Edits to a minibinder against a DjlA domain protein

The target is a co-chaperone DjlA N-terminal domain-containing protein from Planctomycetia.

Target sequence: MATIQGIAGSKEAAIIARIVHPEKDDAPDDDIARAMLRLSLDQSDLDRLHELVVKNQDDALTPAEKTELESYLRISLMIDLMHAKALCTLKKHG

Starting binder: SEEEEEAIYRFAERLLERIEAFIRRLRRRGDEEIARALERVVRRLREIMPVLPASLALLLFAMAEEEFEEIKREIEEEDAA

Here is the predicted structure of the unmutated complex.
């Protein structure tokens, strides 16, 4: 089911769905699920995200920085969702 | 519009409540790892709500709802098997 493409409307969500499920009836196997659990922002990206969150609290973001924060939050949500899905897959198979 | 934004925030709040209720179910059945992963999703969604424009937040919450329902369905199918 191509629900990510139908719900989010976001090009990012559609691209990620194609990365994780390159064919419509293909589910991630255990190796793919374990790889998804290793996905994370590196430390420099985490530090930048934290900096942007703090600047946002102070209403100090430039328009470019606001766009950057929005991207970080979208990607972070997708990673968190992929982790939850991967754990569900591994529990089902394990 | 203001009416659309309020509907978006109501949808978001209802989704968060549903995910949190499911997290409590997962904990009662001992699925602590999945529960913690969904807690991170809830925290991320709460972080998104005041930061992003309502229309973008709606898209992300709708995406999260779809993935949450898929996860929920898979766990419920496992219980039925």
């Amino acid at each position: 089911m191509a629900t990510i493409q139908g719900i989010a409307g976001s090009k990012e969500a559609a691209i990620i769905a194609r990365i994780v499920h390159p064919e419509k009836d293909d589910a991630p196997d255990d190796d793919i699920a374990r790889a998804m659990l290793r996905l994370s922002l590196d430390q420099s990206d985490l530090d930048r995200l934290h900096e942007l969150v703090v600047k946002n609290q102070d209403d100090a973001l430039t328009p470019a920085e606001k766009t950057e924060l929005e991207s970080y939050l979208r990607i972070s949500l997708m990673i968190d969702l992929m982790h939850a899905k991967a754990l569900c897959t591994l529990k089902k198979h394990g | 519009s203001e009416e659309e934004e309020e509907a978006i925030y109501r949808f978001a709040e209802r989704l968060l409540e549903r995910i949190e209720a499911f997290i409590r179910r997962l904990r009662r059945r001992g699925d602590e790892e999945i529960a913690r992963a969904l807690e991170r999703v809830v925290r991320r969604l709460r972080e998104i709500m005041p930061v992003l424009p309502a229309s973008l937040a709606l898209l992300l919450f709708a995406m999260a709802e779809e993935e949450f329902e898929e996860i929920k369905r898979e766990i419920e199918e496992e219980d039925a098997a």

All structures and outcomes here come from a structure prediction model rather than from measurement, and real binding may differ.

The first variant combines L52H, I75Y and E78N. In the starting binder, which is the initial baseline, loop residue L52 rests on target E70, while in helix 3 I75 lies against target C88 and E78 only grazes K91 and K92. The variant is far inferior by the score. H52 and Y75 each reach an additional target residue, and N78 hydrogen bonds to the C88 backbone, but binder A64 and I71 lose contact with L81 and C88, respectively. The bulkier rings may disturb the seating of helix 3, although no single edit can be blamed.

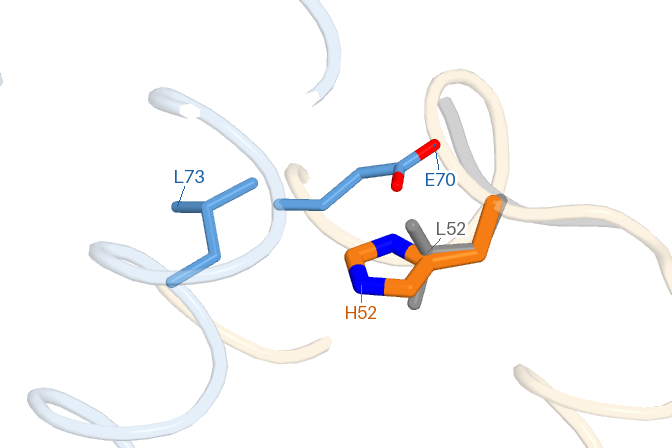
L52H beside target E70 and L73, with the old binder overlaid on the new pose, the old side chain in gray, the new one in orange and target residues in blue. Throughout, dashed lines are the polar contacts of just the one model drawn; some don't hold up in repeat predictions, and the text doesn't count them.

D31Y changes a binder loop residue that lies against target K91 and forms a salt bridge with it. In silico, this variant performs about as well as the baseline, and it is not adopted. Y31 still touches K91 but cannot pair with its charge, which suggests that this salt bridge is dispensable.

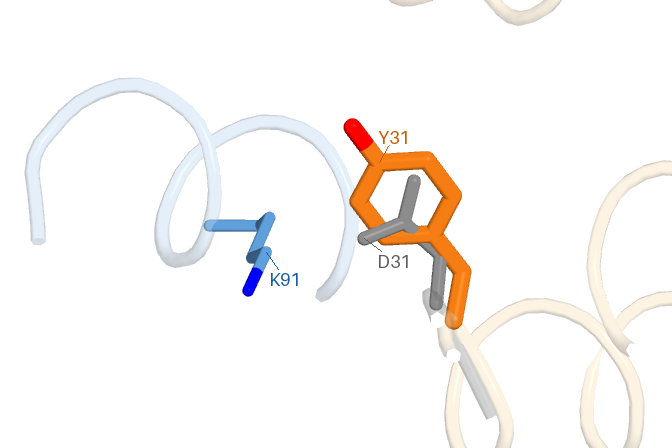
D31Y with target K91.

L45V, E47L and I71V are made together. In binder helix 2, L45 contacts target L77 and E47 contacts L73, while I71 in helix 3 spans A84, K85 and C88. The combination underperforms the baseline in silico by a wide margin. L47 stays on L73, but V45 has no steady partner and V71 no longer reaches A84. Shortening two hydrophobic side chains probably leaves gaps against the target helix.

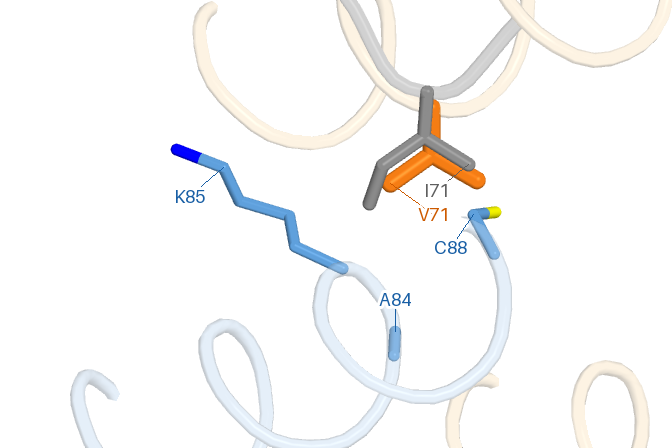
I71V with target A84, K85 and C88.

L38A alters a helix 2 leucine that sits against target A84. By the score, the result is much inferior to the baseline. A38 makes no lasting target contact, and farther along the helix binder I48 loses L73. Because target A84 offers only a methyl group, the binder probably needs a long side chain to fill the space over it.

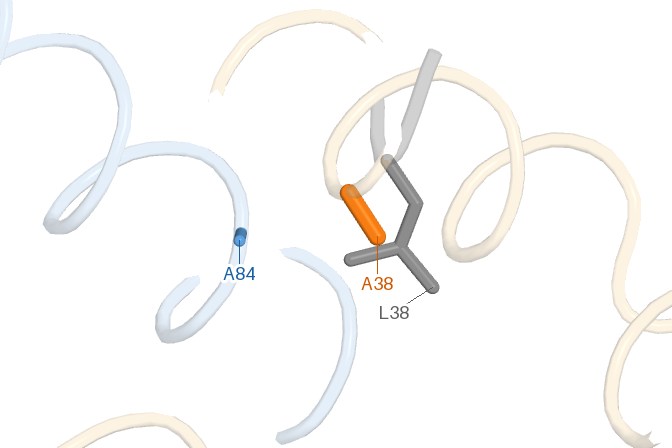
L38A with target A84.

E47R replaces the helix 2 glutamate that touches target L73. This variant underperforms heavily in silico. R47 finds no stable partner, and hydrophobic contacts loosen elsewhere: binder I48 leaves both L73 and L77, and A64 leaves L81. A positive charge one turn from the binder's own R44 may be unfavorable, but the contacts do not establish why the disruption spreads so far.

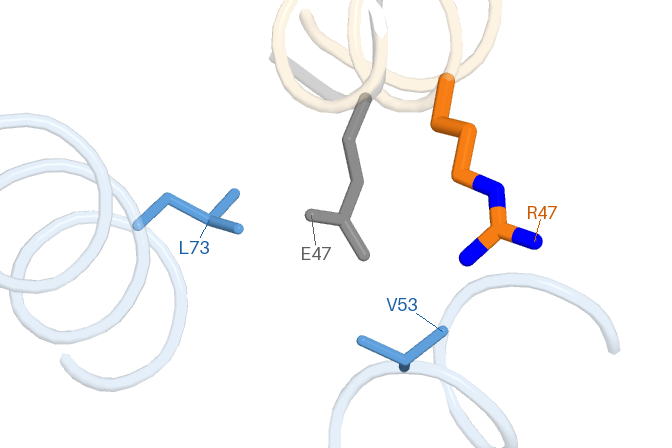
E47R with target V53 and L73.

L59E changes a helix 3 leucine that only brushes target I7. The variant is superior by the score and becomes the baseline. E59 forms a salt bridge with target R74. The likely benefit is that a hydrophobic side chain with little to cover gives way to an acid within reach of a positive charge.

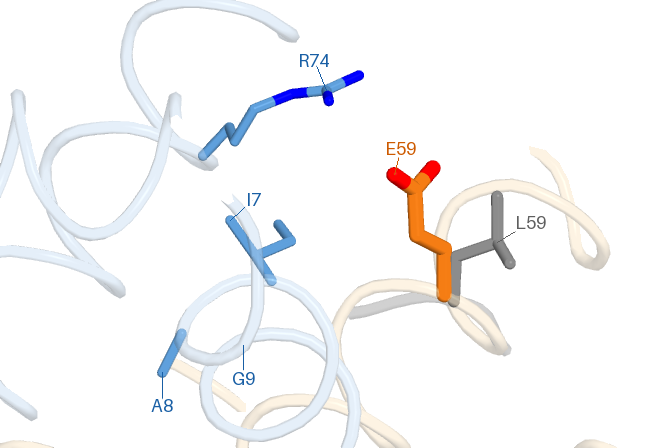
L59E with target I7, A8, G9 and R74.

The next variant carries A37G, V51N and E78L. In binder helix 2, A37 touches target A84 and V51 touches L69 and L73; in this baseline, E78 of helix 3 forms a salt bridge with K91. The variant outperforms the baseline in silico, and all three edits are carried forward. N51 hydrogen bonds to target N56, L78 lies against K92, and G37 keeps only faint contact with A84 and L87. Binder M63 also gains L81, and R29 is no longer near the like charge of K91. An amide plausibly suits N56, as a leucine suits the hydrocarbon stem of a lysine, but the credit cannot be divided among the edits.

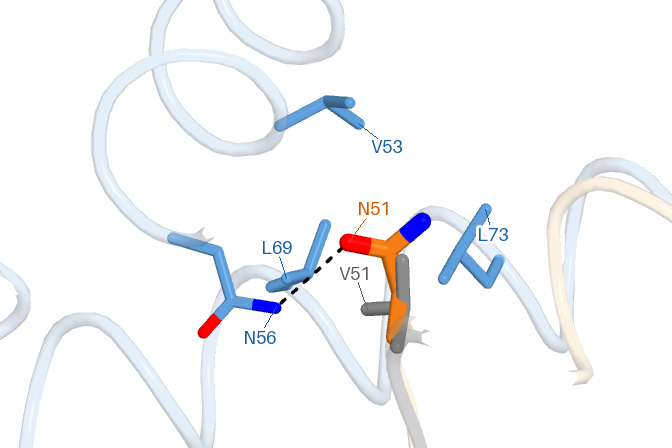
V51N with target V53, N56, L69 and L73, the old binder overlaid on the new pose.

D31N, A64I and E67Q are applied to this baseline. Binder D31 pairs with the charge of target K91, A64 touches L81, and E67 contacts L81 and forms a salt bridge with K85. The score places the variant far below the baseline. N31 hydrogen bonds to K91, Q67 retains only L81, and I64 meets L77 instead of L81. The whole pose shifts, breaking the salt bridge between binder R44 and target D80. Added bulk at position 64 may push the helices out of register, and losing the charge pair with K85 could also contribute.

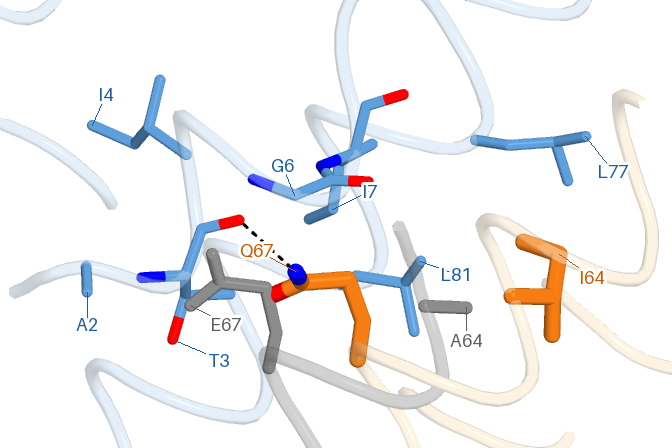
E67Q and A64I with target L77, L81 and nearby N-terminal residues.

I34K, E67K and E74R introduce three positive charges. Binder I34, in helix 2, covers target L87 and K91; in helix 3, E67 engages L81 and K85, and E74 touches C88. This variant is inferior to the baseline by the score. K34 moves to C88, K67 keeps L81 without the salt bridge, and the new binder R74 lies close to target K85. Binder D31 also loses its pairing with K91, and M63 and A64 come away from L81. Repulsion from this lysine-rich end of the target helix is a likely cause.

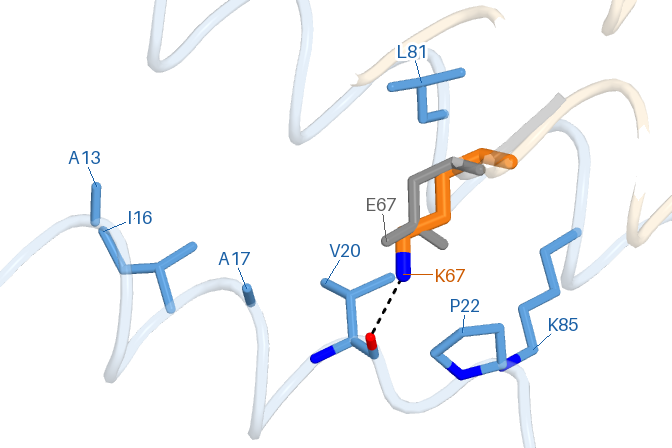
E67K with target L81, K85 and neighbors including I16 and V20.

Another variant joins E47K, L52F and E59R. Beforehand, binder E47 touches target L73, L52 touches E70 and L73, and E59 pairs with R74. In silico it underperforms substantially. F52 keeps both of the leucine's partners, but neither K47 nor R59 holds a target contact, and binder I48, M63 and A64 all lose hydrophobic contacts. The two charge reversals are the likeliest causes, since one resembles E47R and the other removes the salt bridge with R74.

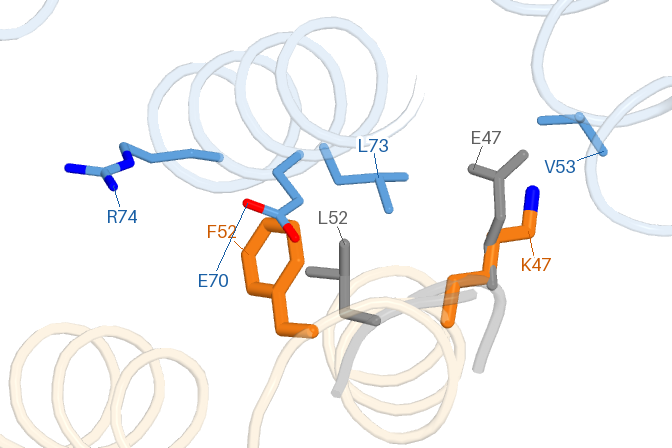
L52F and E47K with target V53, E70, L73 and R74.

E4L, V41A and E66K come next. Binder E4 and E66 have no regular target partners, whereas V41 in helix 2 sits against D80 and L81. The variant is greatly inferior by the score. No reliable pose is predicted, so its contacts cannot be read. Trimming V41 may open a cavity in the middle of the interface, though effects of the other two edits cannot be excluded.

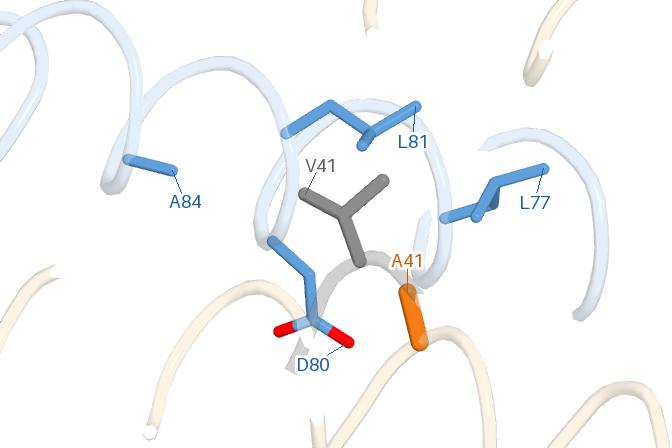
V41A with target L77, D80, L81 and A84.

S55F, E59R and A64G all fall in binder helix 3, where S55 has no steady target contact, E59 pairs with target R74 and A64 touches L81. This set also underperforms severely in silico. The model cannot place the binder with confidence. An arginine facing R74 would be expected to repel it, and glycine both removes the methyl group next to L81 and tends to destabilize helices, but these explanations remain untested individually.

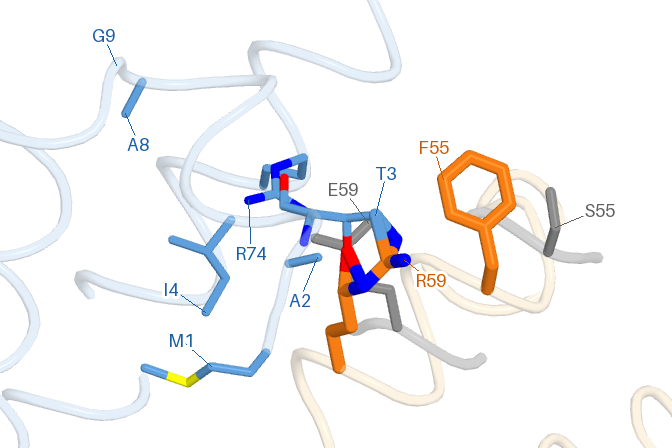
E59R and S55F with target R74 and N-terminal residues including I4, A8 and G9.

A64F alone replaces the small binder side chain that meets target L81. By the score, it is far inferior to the baseline. Again the pose is too uncertain to interpret. The helices probably approach too closely here to admit an aromatic ring. Together with the isoleucine and glycine variants, which include other edits, this suggests a space suited to alanine.

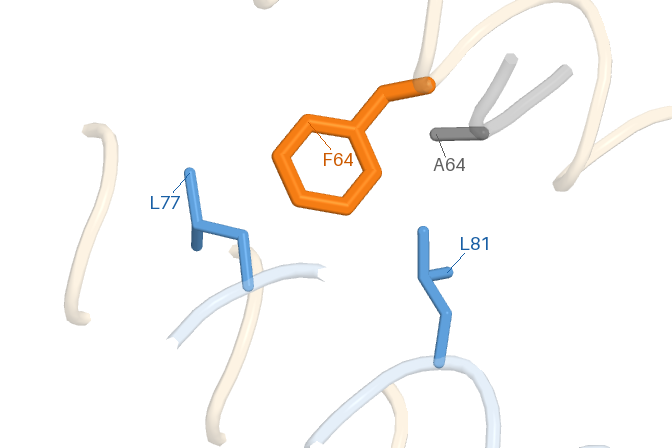
A64F with target L77 and L81.

R27E reverses a charge in binder helix 1, at a position with no consistent target contact. The score is essentially unchanged, and the baseline stays. E27 likewise has no partner, so the position is probably too remote for its charge to matter.

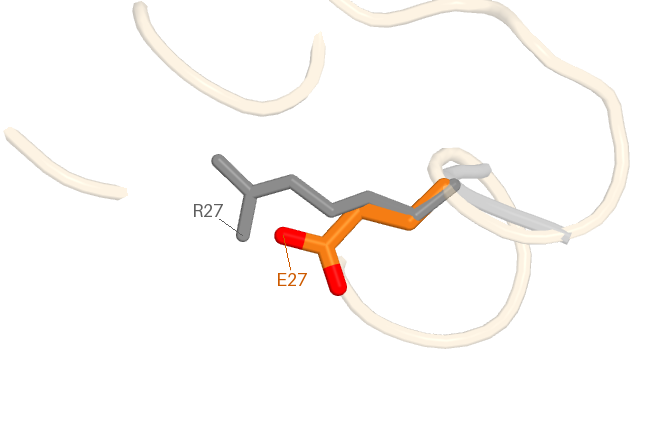
R27E, with no target residue near enough to be drawn.

R29N, D31F and R40A are tested together. Binder R29 is now clear of the target, D31 forms its salt bridge with K91, and R40 in helix 2 hydrogen bonds to H83. The variant roughly matches the baseline in silico and is not retained. N29 remains out of contact, F31 lies against K91, and A40 just grazes D80. Both lost polar interactions appear expendable, in agreement with D31Y.

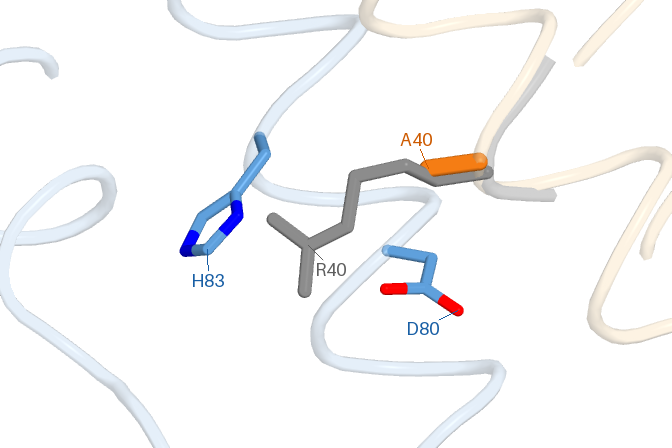
R40A with target D80 and H83.

E4N, E47V and E74A remove three binder acids: E4 has no steady partner, E47 touches target L73 and E74 touches C88. By the score, the variant is level with the baseline, which is kept. N4 stays away from the interface, V47 only skims V53 and L73, and A74 makes slight contact with C88. Neither the charge nor the close contact of E47 or E74 seems essential, so the earlier losses with basic residues there more likely reflect what was introduced.

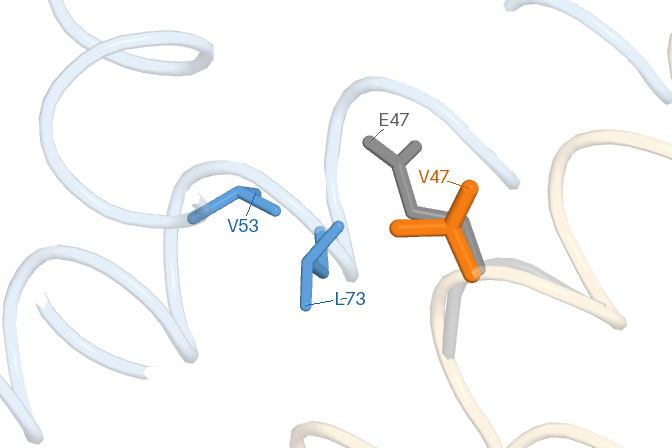
E47V with target V53 and L73.

E47L on its own replaces the binder glutamate beside target L73. There is no appreciable difference in silico, and the edit is not carried forward. L47 contacts both V53 and L73, and binder R44 gains a hydrogen bond to S76, yet these additions bring no evident benefit. The tolerance of leucine here suggests that L45V, I71V or both account for the earlier loss in their company, although the baseline has since changed.

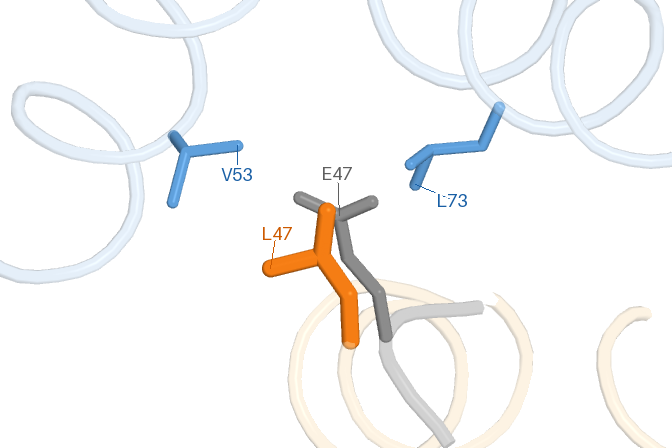
E47L with target V53 and L73.

The best design carries A37G, V51N, L59E and E78L. It is far superior to the starting binder by the score, and its interface is predicted with confidence.

Final binder: SEEEEEAIYRFAERLLERIEAFIRRLRRRGDEEIARGLERVVRRLREIMPNLPASLALELFAMAEEEFEEIKREIEELDAA

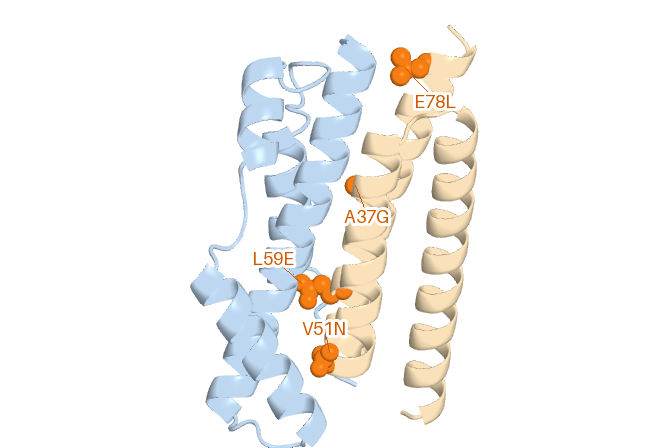
The final complex, with the target in pale blue, the binder in pale orange and side chains that differ from the start as orange spheres.

The predictions favor a binder whose helices 2 and 3 closely cover target L73, L77, L81, A84 and C88 with hydrophobic side chains. Single edits support a long residue such as leucine at binder position 38 and a small one, alanine, at 64. V41, L45 and I71 appear to need their full size, on the weaker evidence of combined edits, while the unedited I48, L60 and M63 complete the modelled hydrophobic surface.

Around that surface, the predictions favor glutamate at binder position 59 facing target R74, and they are consistent with keeping E67 opposite K85 and R44 opposite D80. N51 beside target N56 and L78 against K92 are favored as a set with G37. Binder positions 27, 29, 31 and 40 tolerate the replacements tried, as do 47 and 74 when the replacement is uncharged. The changes to avoid are shortening the central hydrophobic residues, crowding position 64, and placing positive charge at position 47 or opposite the target's R74, K85 and K91.